Researcher: The target is the nucleic acid/nucleotide deaminase of a polymorphic system toxin from Actinocrispum wychmicini.

Target sequence: MSASITNSHGDSYPPQAAGLVENLPQRVTPSAQERTVGVTRIGDRVLPPIMSGYDPVFSELACRRLAAIGIDPAMLKSHVEVKLAALMIDTGQTQATVAINYTPCGFEVRRFAPDTCHRVLDDMLPPGYTLTVYGTTQDNAPFEWTYGRRNG

Starting minibinder sequence: QRPDYAFINVMVFDSETGKLVYQDTINALADPKLERKARAHARRVKRKLGIEDSEDYTVEVTIFRLN

Modelled complex:
């Protein structure tokens, strides 16, 4: 029973993320203002990396989806997971996995943080849509979480 | 009618070691200008890194259409 795989930077990911993590950069250090990078699989296809930061195509798509559920899009529209979720919805891709060189925002926060990826993605995804996120924690442990409402 | 989305990824490798040293992906609608956008993105990355004429780095450009 495998617990993790480790990429060339020493970062630990779930074994299910094999094939996605080899080209991820080192885990984000928040004080260094580094970009989160996500490598996505849909079906048999691995997409080019999605980068954190404002992108006029995906961030505006995300902005509309966040506003529709009553969430201020200012911060989240630039997050990898949120941009990917918006893309999934707009294109009808009901299943995706992504490996990121971080964890979803809000997961490692000790206090309640309602406008974070970890709290918002379940509401954002329509029924029948699921997004599995693989990541690596600040303690170098593999992270896995599946977002979505399973009524589909 | 669904938009046709595309990704333009530029990767920069150290020519001697083959190690990835930089990458940047931009997103676009897939339209007839997509290849021109990809070349422009590659030029911007080369200029940002100061490697327009360098043989020390290898630059690869990938266009991926979602549909």
């Amino acid at each position: 029973m495998s617990a993790s795989i480790t990429n060339s930077h020493g970062d630990s990911y779930p074994p299910q993320a094999a094939g996605l993590v080899e080209n991820l950069p080192q885990r984000v250090t928040p004080s260094a203002q580094e970009r989160t990078v996500g490598v996505t699989r849909i079906g048999d296809r691995v997409l080019p990396p999605i980068m954190s930061g404002y992108d006029p195509v995906f961030s505006e798509l995300a902005c509309r989806r966040l506003a529709a559920i009553g969430i201020d899009p200012a911060m989240l529209k630039s997050h990898v997971e949120v941009k990917l979720a918006a893309l999934m919805i707009d294109t009808g891709q009901t299943q995706a996995t992504v490996a990121i060189n971080y964890t979803p925002c809000g997961f490692e926060v000790r206090r309640f943080a309602p406008d974070t990826c970890h709290r918002v993605l379940d509401d954002m995804l329509p029924p029948g849509y699921t997004l599995t996120v693989y990541g690596t924690t600040q303690d170098n442990a593999p992270f896995e979480w599946t977002y979505g409402r399973r009524n589909g | 009618q669904r938009p046709d989305y595309a990704f333009i990824n530029v990767m920069v490798f150290d020519s001697e070691t083959g190690k990835l040293v930089y990458q940047d992906t931009i997103n676009a609608l897939a339209d007839p200008k997509l290849e021109r956008k990809a070349r422009a993105h590659a030029r911007r990355v080369k200029r940002k890194l100061g490697i327009e004429d360098s043989e020390d780095y290898t630059v690869e450009v990938t266009i991926f259409r979602l549909n």

Modeller: Every structure and binding outcome here is predicted by computation, and none is measured.

Researcher: What does F7P, in the binder's first strand, do?

Modeller: It ranks far worse than the start, which remains the working design. F7 nestles against target L47, P48, I50 and F58, whereas the proline candidate has no reliable placement on the target. Proline removes the aromatic ring and tends to disrupt strands, so lost packing and a distorted backbone are both plausible causes.

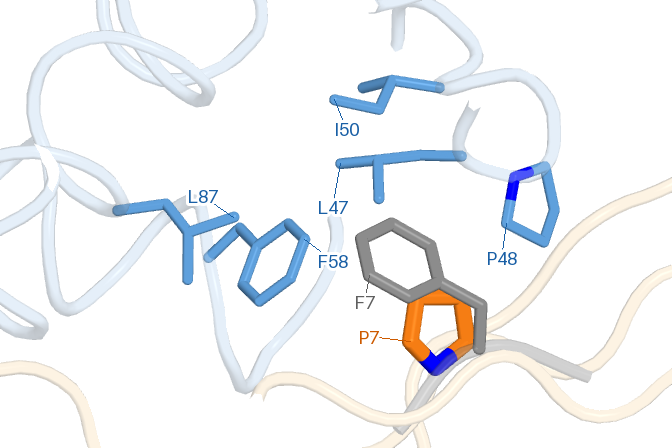
F7P is overlaid on the earlier pose, with the old side chain gray, the new one orange, and target L47, P48, I50, F58 and L87 blue. Dashes in these pictures mark polar contacts in a single prediction; only those that persist from model to model count as bonds in the text.

Researcher: How about Q23Y, in the binder's second strand?

Modeller: That ranks better and becomes the working design. Glutamine only grazes target P49 and M51. Tyrosine rests against both, reaches target V37 and hydrogen-bonds to the backbone of target N23. A broad ring seems to suit this nonpolar patch, even though binder N27 loses its hydrogen bond to target D55.

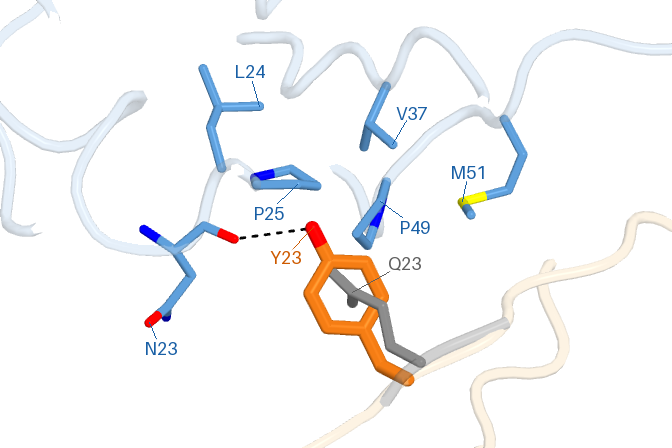
Q23Y is shown with target N23, V37, P49 and M51.

Researcher: And L66M, in the loop at the binder's C-terminal end?

Modeller: It is predicted to boost binding and is carried forward. The backbone hydrogen bond to target R45 persists, while side-chain contact shifts from target L87 to L47. Flexible methionine may settle more easily here, though trading one leucine neighbour for another does not clearly explain the gain.

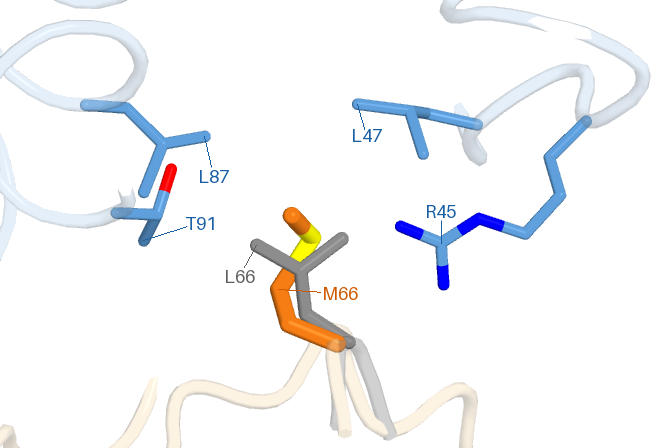
L66M appears beside target R45, L47, L87 and T91.

Researcher: What happens with M66Q at the same position?

Modeller: This candidate ranks far worse, so methionine stays. M66 lies against target L47 and bonds through its backbone to target R45, but with glutamine no convincing complex emerges. The side chains are similar in length, which suggests that the polar amide is a poor partner for this greasy surface.

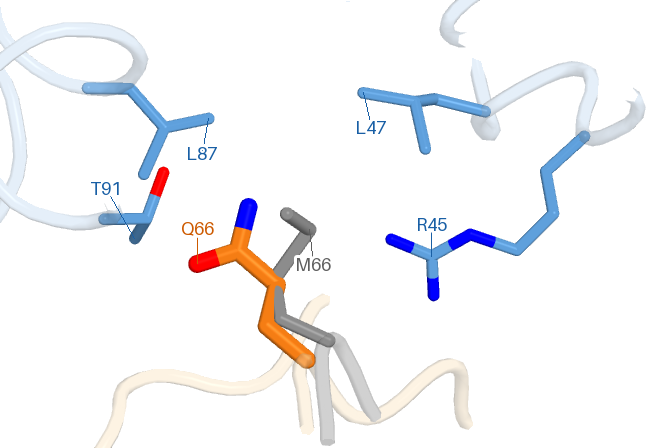
M66Q is laid onto the earlier pose near target R45, L47 and L87.

Researcher: What if Y23Q restores the binder's original glutamine?

Modeller: The reversal is predicted to diminish binding sharply, and tyrosine is retained. Glutamine touches target P49 but gives up V37, M51 and the hydrogen bond to the target's N23 backbone. Binder N27 regains its bond to target D55, apparently too little to make up for the ring.

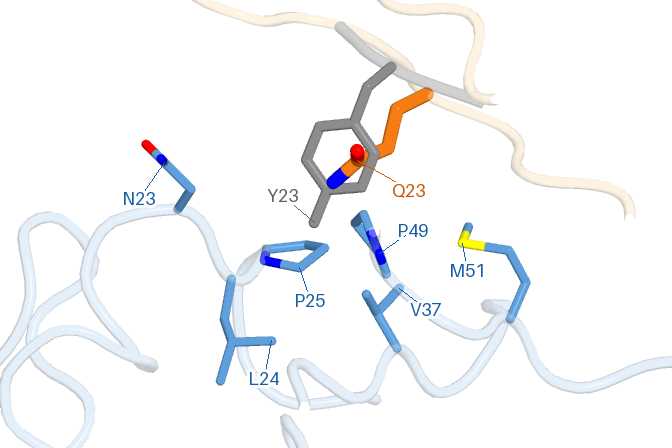
Y23Q is drawn among target N23, V37, P49 and M51.

Researcher: How does N9D, in the binder's first strand, fare?

Modeller: It ranks worse and is dropped. Both side chains merely skim target P48 and P49, and binder Y23 even gains contact with target P25, so the contacts do not explain the loss. Possibly a negative charge is costly beside these prolines, which offer it no countercharge.

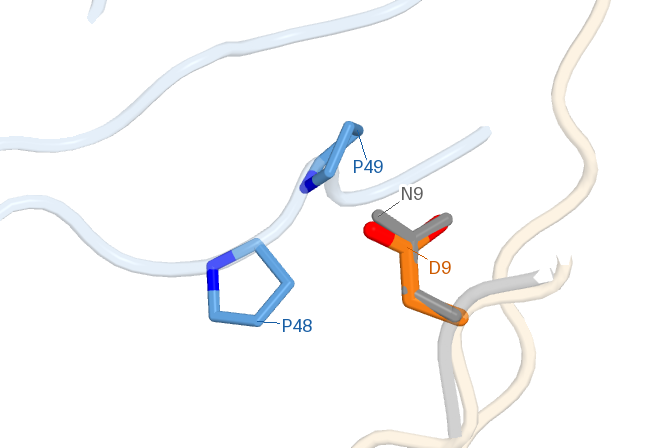
N9D is shown next to target P48 and P49.

Researcher: What about a larger ring on that strand, with F7W?

Modeller: The edit is predicted to be harmful, so F7 stays. Tryptophan keeps target L47, P48, I50 and F58, adds L87, and hydrogen-bonds to the target backbone at P48 and P49. Elsewhere, binder L29 meets target V57, and binder M66 trades target L47 for T91. The bulkier ring may push its neighbours out of their preferred fit, despite making more contacts itself.

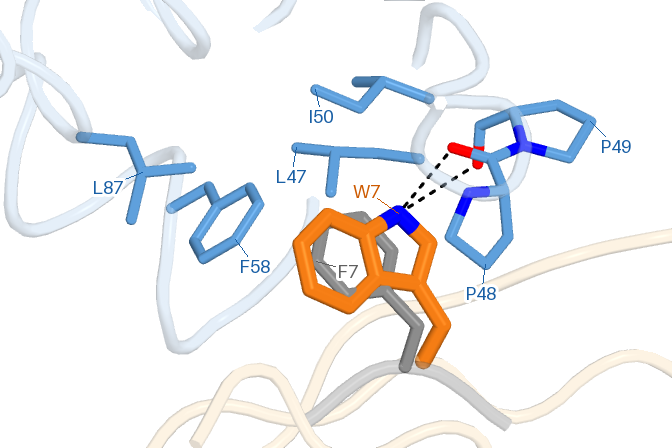
F7W sits among target L47, P48, P49, I50, F58 and L87.

Researcher: Suppose R2K, in the binder's N-terminal loop, comes with Y23R.

Modeller: Together they rank far worse, and neither is kept. R2 hardly reaches target D90 and T91, while Y23 covers target V37, P49 and M51. The edited binder cannot be placed with confidence. Putting a charge where the ring lay is the likelier cause, given the Y23Q result, but the two edits are not separated.

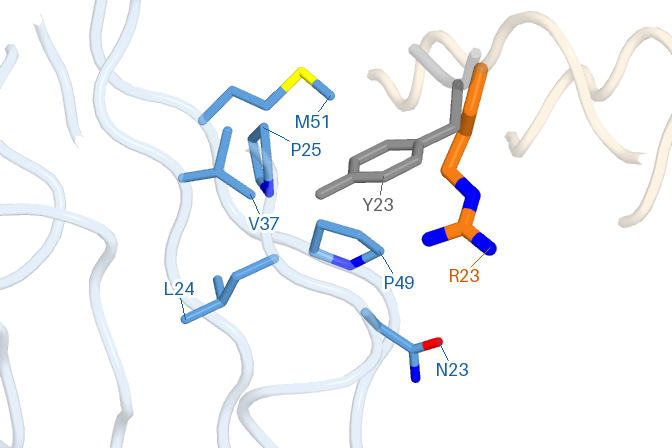
Y23R is pictured with target N23, V37, P49 and M51.

Researcher: What comes of N27L, in the binder's second strand?

Modeller: It is predicted to be helpful and joins the working design. Asparagine lies against target D55 and F58. Leucine engages target V57, F58 and L87, while its backbone hydrogen-bonds to D55. Nearby contacts rearrange: binder F7 gains target L87 and binder I26 meets target D55, while binder Y5 and T25 give up some packing. Leucine probably fills this hydrophobic patch better than an amide can.

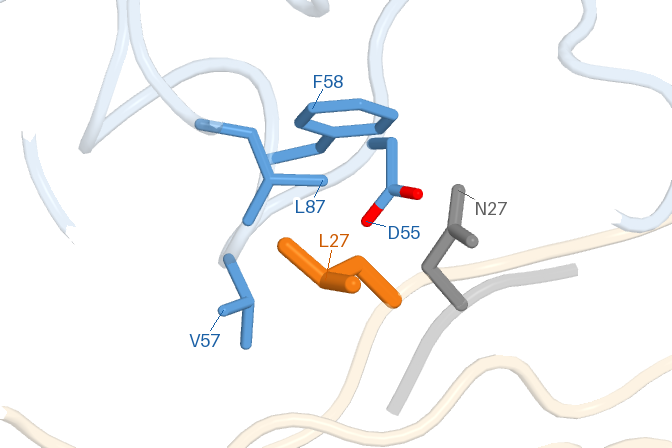
N27L appears with target D55, V57, F58 and L87.

Researcher: And L27W combined with F64S, in the binder's third strand?

Modeller: The pair is predicted to diminish binding greatly and is discarded. L27 contacts target V57, F58 and L87, and F64 leans on target R45, L47 and P48, but this candidate finds no dependable binding position. Tryptophan may crowd one patch, or serine may leave the other uncovered, and the blame cannot be divided.

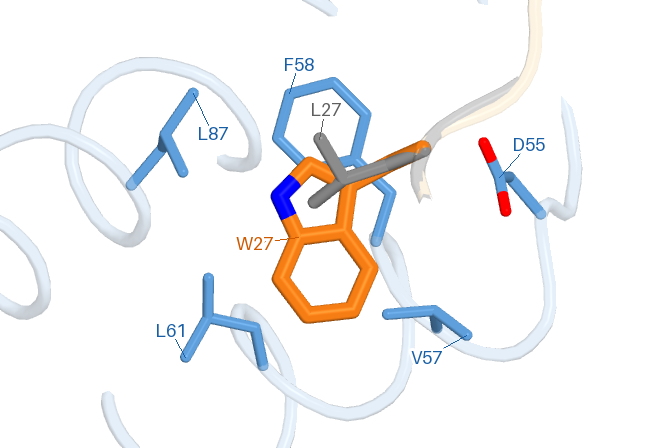
L27W is superimposed on the earlier pose beside target D55, V57, F58, L61 and L87.

Researcher: How do F7L and T25G, in the binder's first and second strands, do together?

Modeller: They rank worse, leaving the working design unchanged. Leucine holds target L47 and P48 but loses I50, F58 and L87. T25 hydrogen-bonds to the backbone of target P49, whereas glycine only brushes target M51 and D55. Binder M66 picks up target L47, yet the centre of the interface is thinner, and either edit could be responsible.

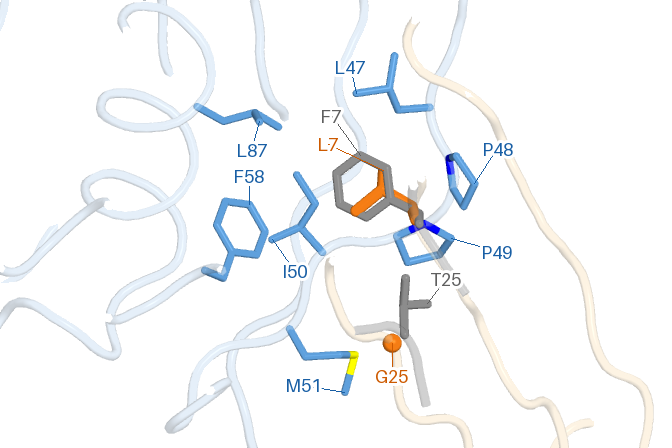
F7L and T25G are shown with target L47, P48, P49, I50, M51, F58 and L87.

Researcher: What about P3N, in the binder's N-terminal loop, with F7Y?

Modeller: This candidate ranks about the same and is not adopted. Tyrosine meets the same target residues as phenylalanine, and N3 hydrogen-bonds to target D90, which proline scarcely touches. Added packing by binder D24, T25 and M66 brings no evident benefit. The similar ring probably preserves the fit, and the new bond may simply replace one to water.

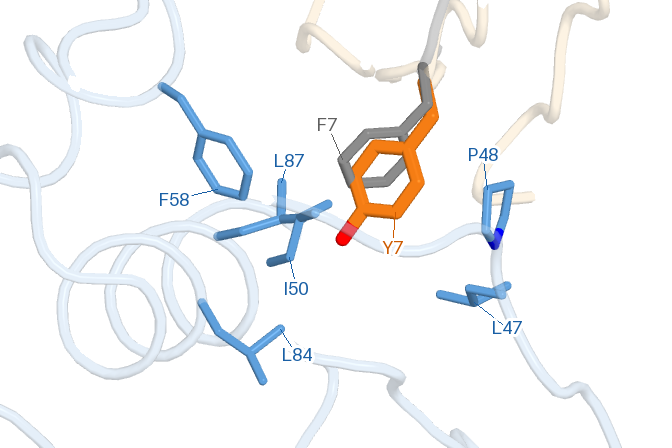
F7Y is drawn amid target L47, P48, I50, F58 and L87.

Researcher: What is the outcome for R2Y plus F64Y?

Modeller: They are predicted to be harmless but bring no gain, so neither is carried forward. R2 now touches target T91 and hydrogen-bonds to its backbone, while Y2 lies against target T91 and G92 without that bond. Y64 retains target L47 and P48 but loses R45. Both edits may be mild, or their effects may cancel.

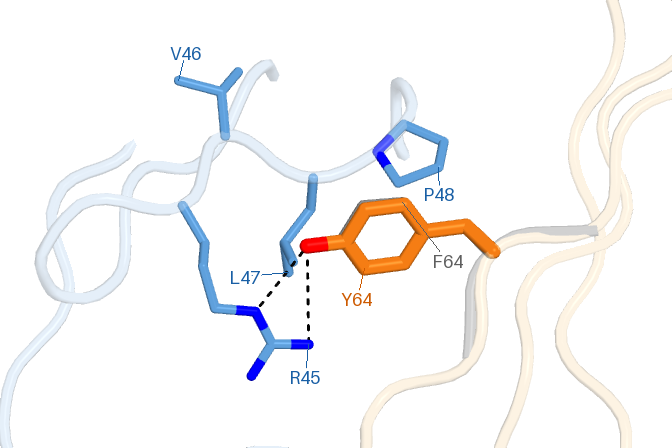
F64Y appears alongside target R45, V46, L47 and P48.

Researcher: How does N9W with Y23F compare?

Modeller: It ranks better, and both edits enter the working design. N9 has no lasting target contact, whereas W9 lies on target P48 and P49. Y23 at this stage contacts target P49 and M51, and F23 adds target P25 and V37. Aromatic faces pair well with proline rings, which could favor either edit, so neither gets sole credit.

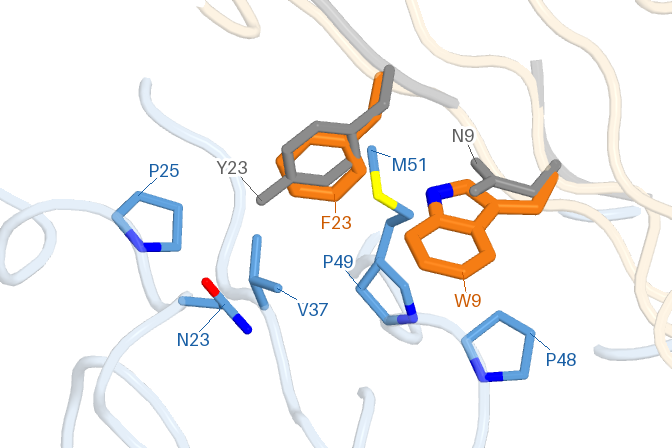
Y23F and N9W are pictured with target P25, V37, P48, P49 and M51.

Researcher: What if L27H accompanies F64Y?

Modeller: That combination is predicted to be very harmful and is set aside. L27 sits against target V57, F58 and L87, and F64 against target R45, L47 and P48, but the edits leave no trustworthy bound arrangement. Since F64Y is tolerated alongside R2Y, suspicion falls on polar histidine in a hydrophobic patch, though no candidate isolates it.

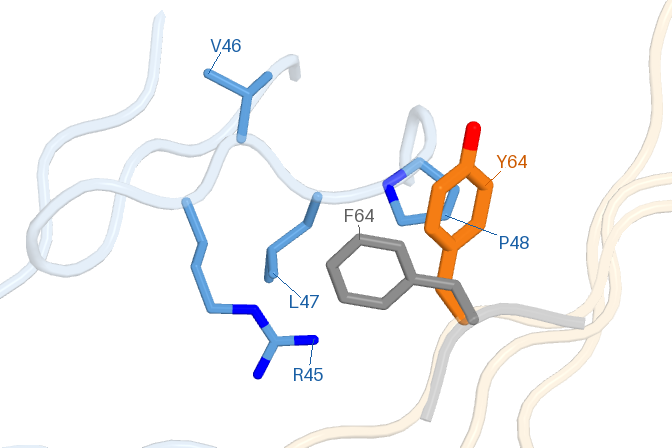
F64Y is placed on the earlier pose next to target R45, V46, L47 and P48.

Researcher: And T25S together with M66L?

Modeller: The ranking is essentially unchanged, and the working design stands. Serine keeps threonine's hydrogen bond to the backbone of target P49 and also rests against that residue. Leucine, like methionine at this stage, contacts target L47 and L87 and bonds through its backbone to target R45. Both edits appear to conserve the chemistry that matters.

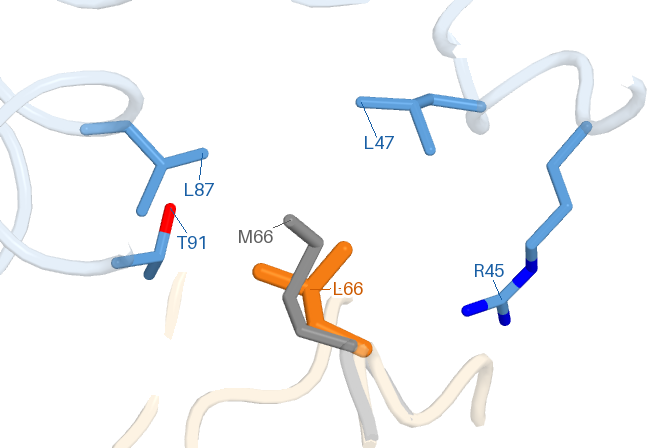
M66L is shown near target R45, L47, L87 and T91.

Researcher: What does M66L do alone?

Modeller: It ranks about level, so M66 remains. Contacts with target R45, L47 and L87 are the same for either residue. Methionine's earlier advantage does not show in this background, which suggests that it depends on the surrounding interface.

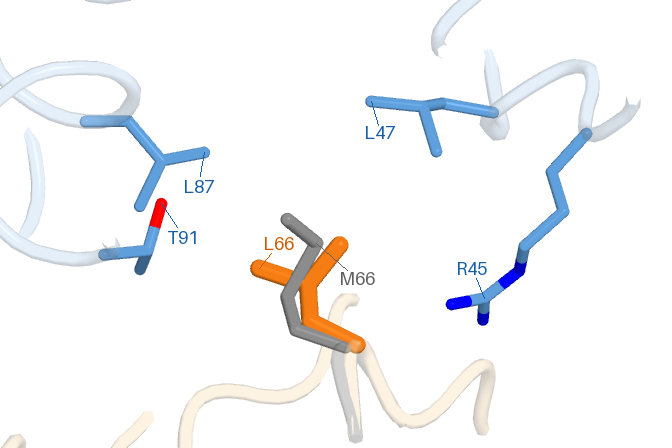
M66L is drawn with target R45, L47, L87 and T91.

Researcher: And T25S alone?

Modeller: It is predicted to be harmless, with no advantage, and T25 stays. Both residues hydrogen-bond to the backbone of target P49. They share a hydroxyl, and threonine's extra methyl group seems to matter little.

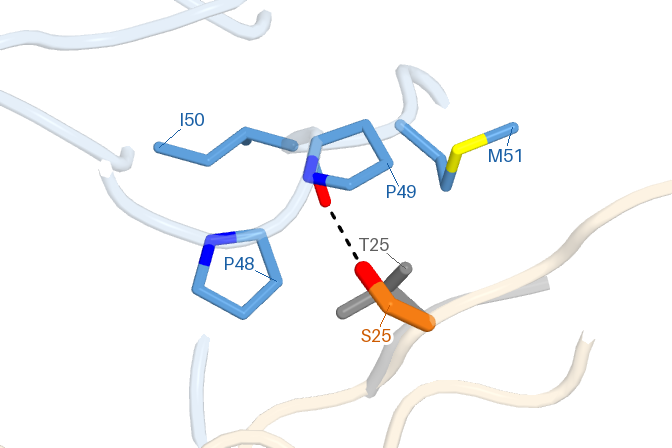
T25S appears beside target P48, P49, I50 and M51.

Researcher: Which design is best overall?

Modeller: The working design carrying N9W, Q23F, N27L and L66M. It ranks far better than the start, and its interface is predicted with confidence.

Its sequence is: QRPDYAFIWVMVFDSETGKLVYFDTILALADPKLERKARAHARRVKRKLGIEDSEDYTVEVTIFRMN

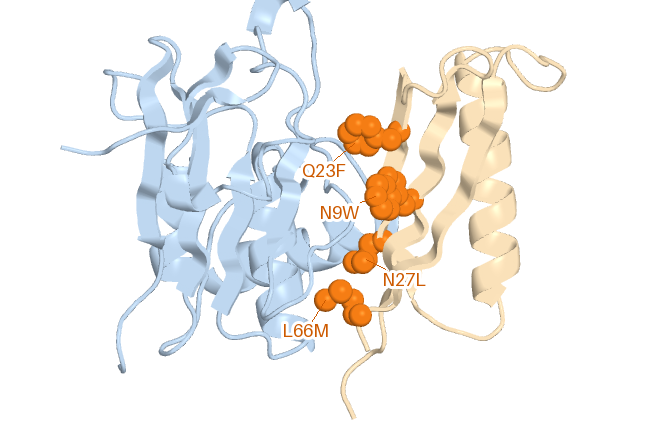
The whole final complex shows the target in pale blue and the binder in pale orange, with side chains that differ from the start as orange spheres.

Researcher: What does this target want from a binder?

Modeller: The predictions favor strands that present well-sized nonpolar side chains to the target's L47 to M51 loop and its helical V57, F58 and L87. Binder position 7 suits phenylalanine, with tyrosine apparently tolerated. Position 23 favors an aromatic ring over target V37, P49 and M51, and position 27 favors leucine. Position 66 takes methionine or leucine near target L47 and L87. The best design also lays rings from positions 9 and 64 on that target loop, though their separate contributions are unresolved.

Around this core, the modelled binder has Y5 packed against target V57 and L87 and hydrogen-bonded to D90. Binder D24 forms a salt bridge with target R35, threonine or serine at binder position 25 bonds to the backbone of target P49, and the backbones of binder residues 65 and 66 bond to target R45.

The predictions disfavor proline or tryptophan at binder position 7, aspartate at 9, and glutamine at 23 or 66. Paired edits also cast doubt on arginine at 23, histidine or tryptophan at 27, serine at 64, and leucine at 7 with glycine at 25. Overall, they reward a close hydrophobic fit more consistently than extra hydrogen bonds or sheer bulk.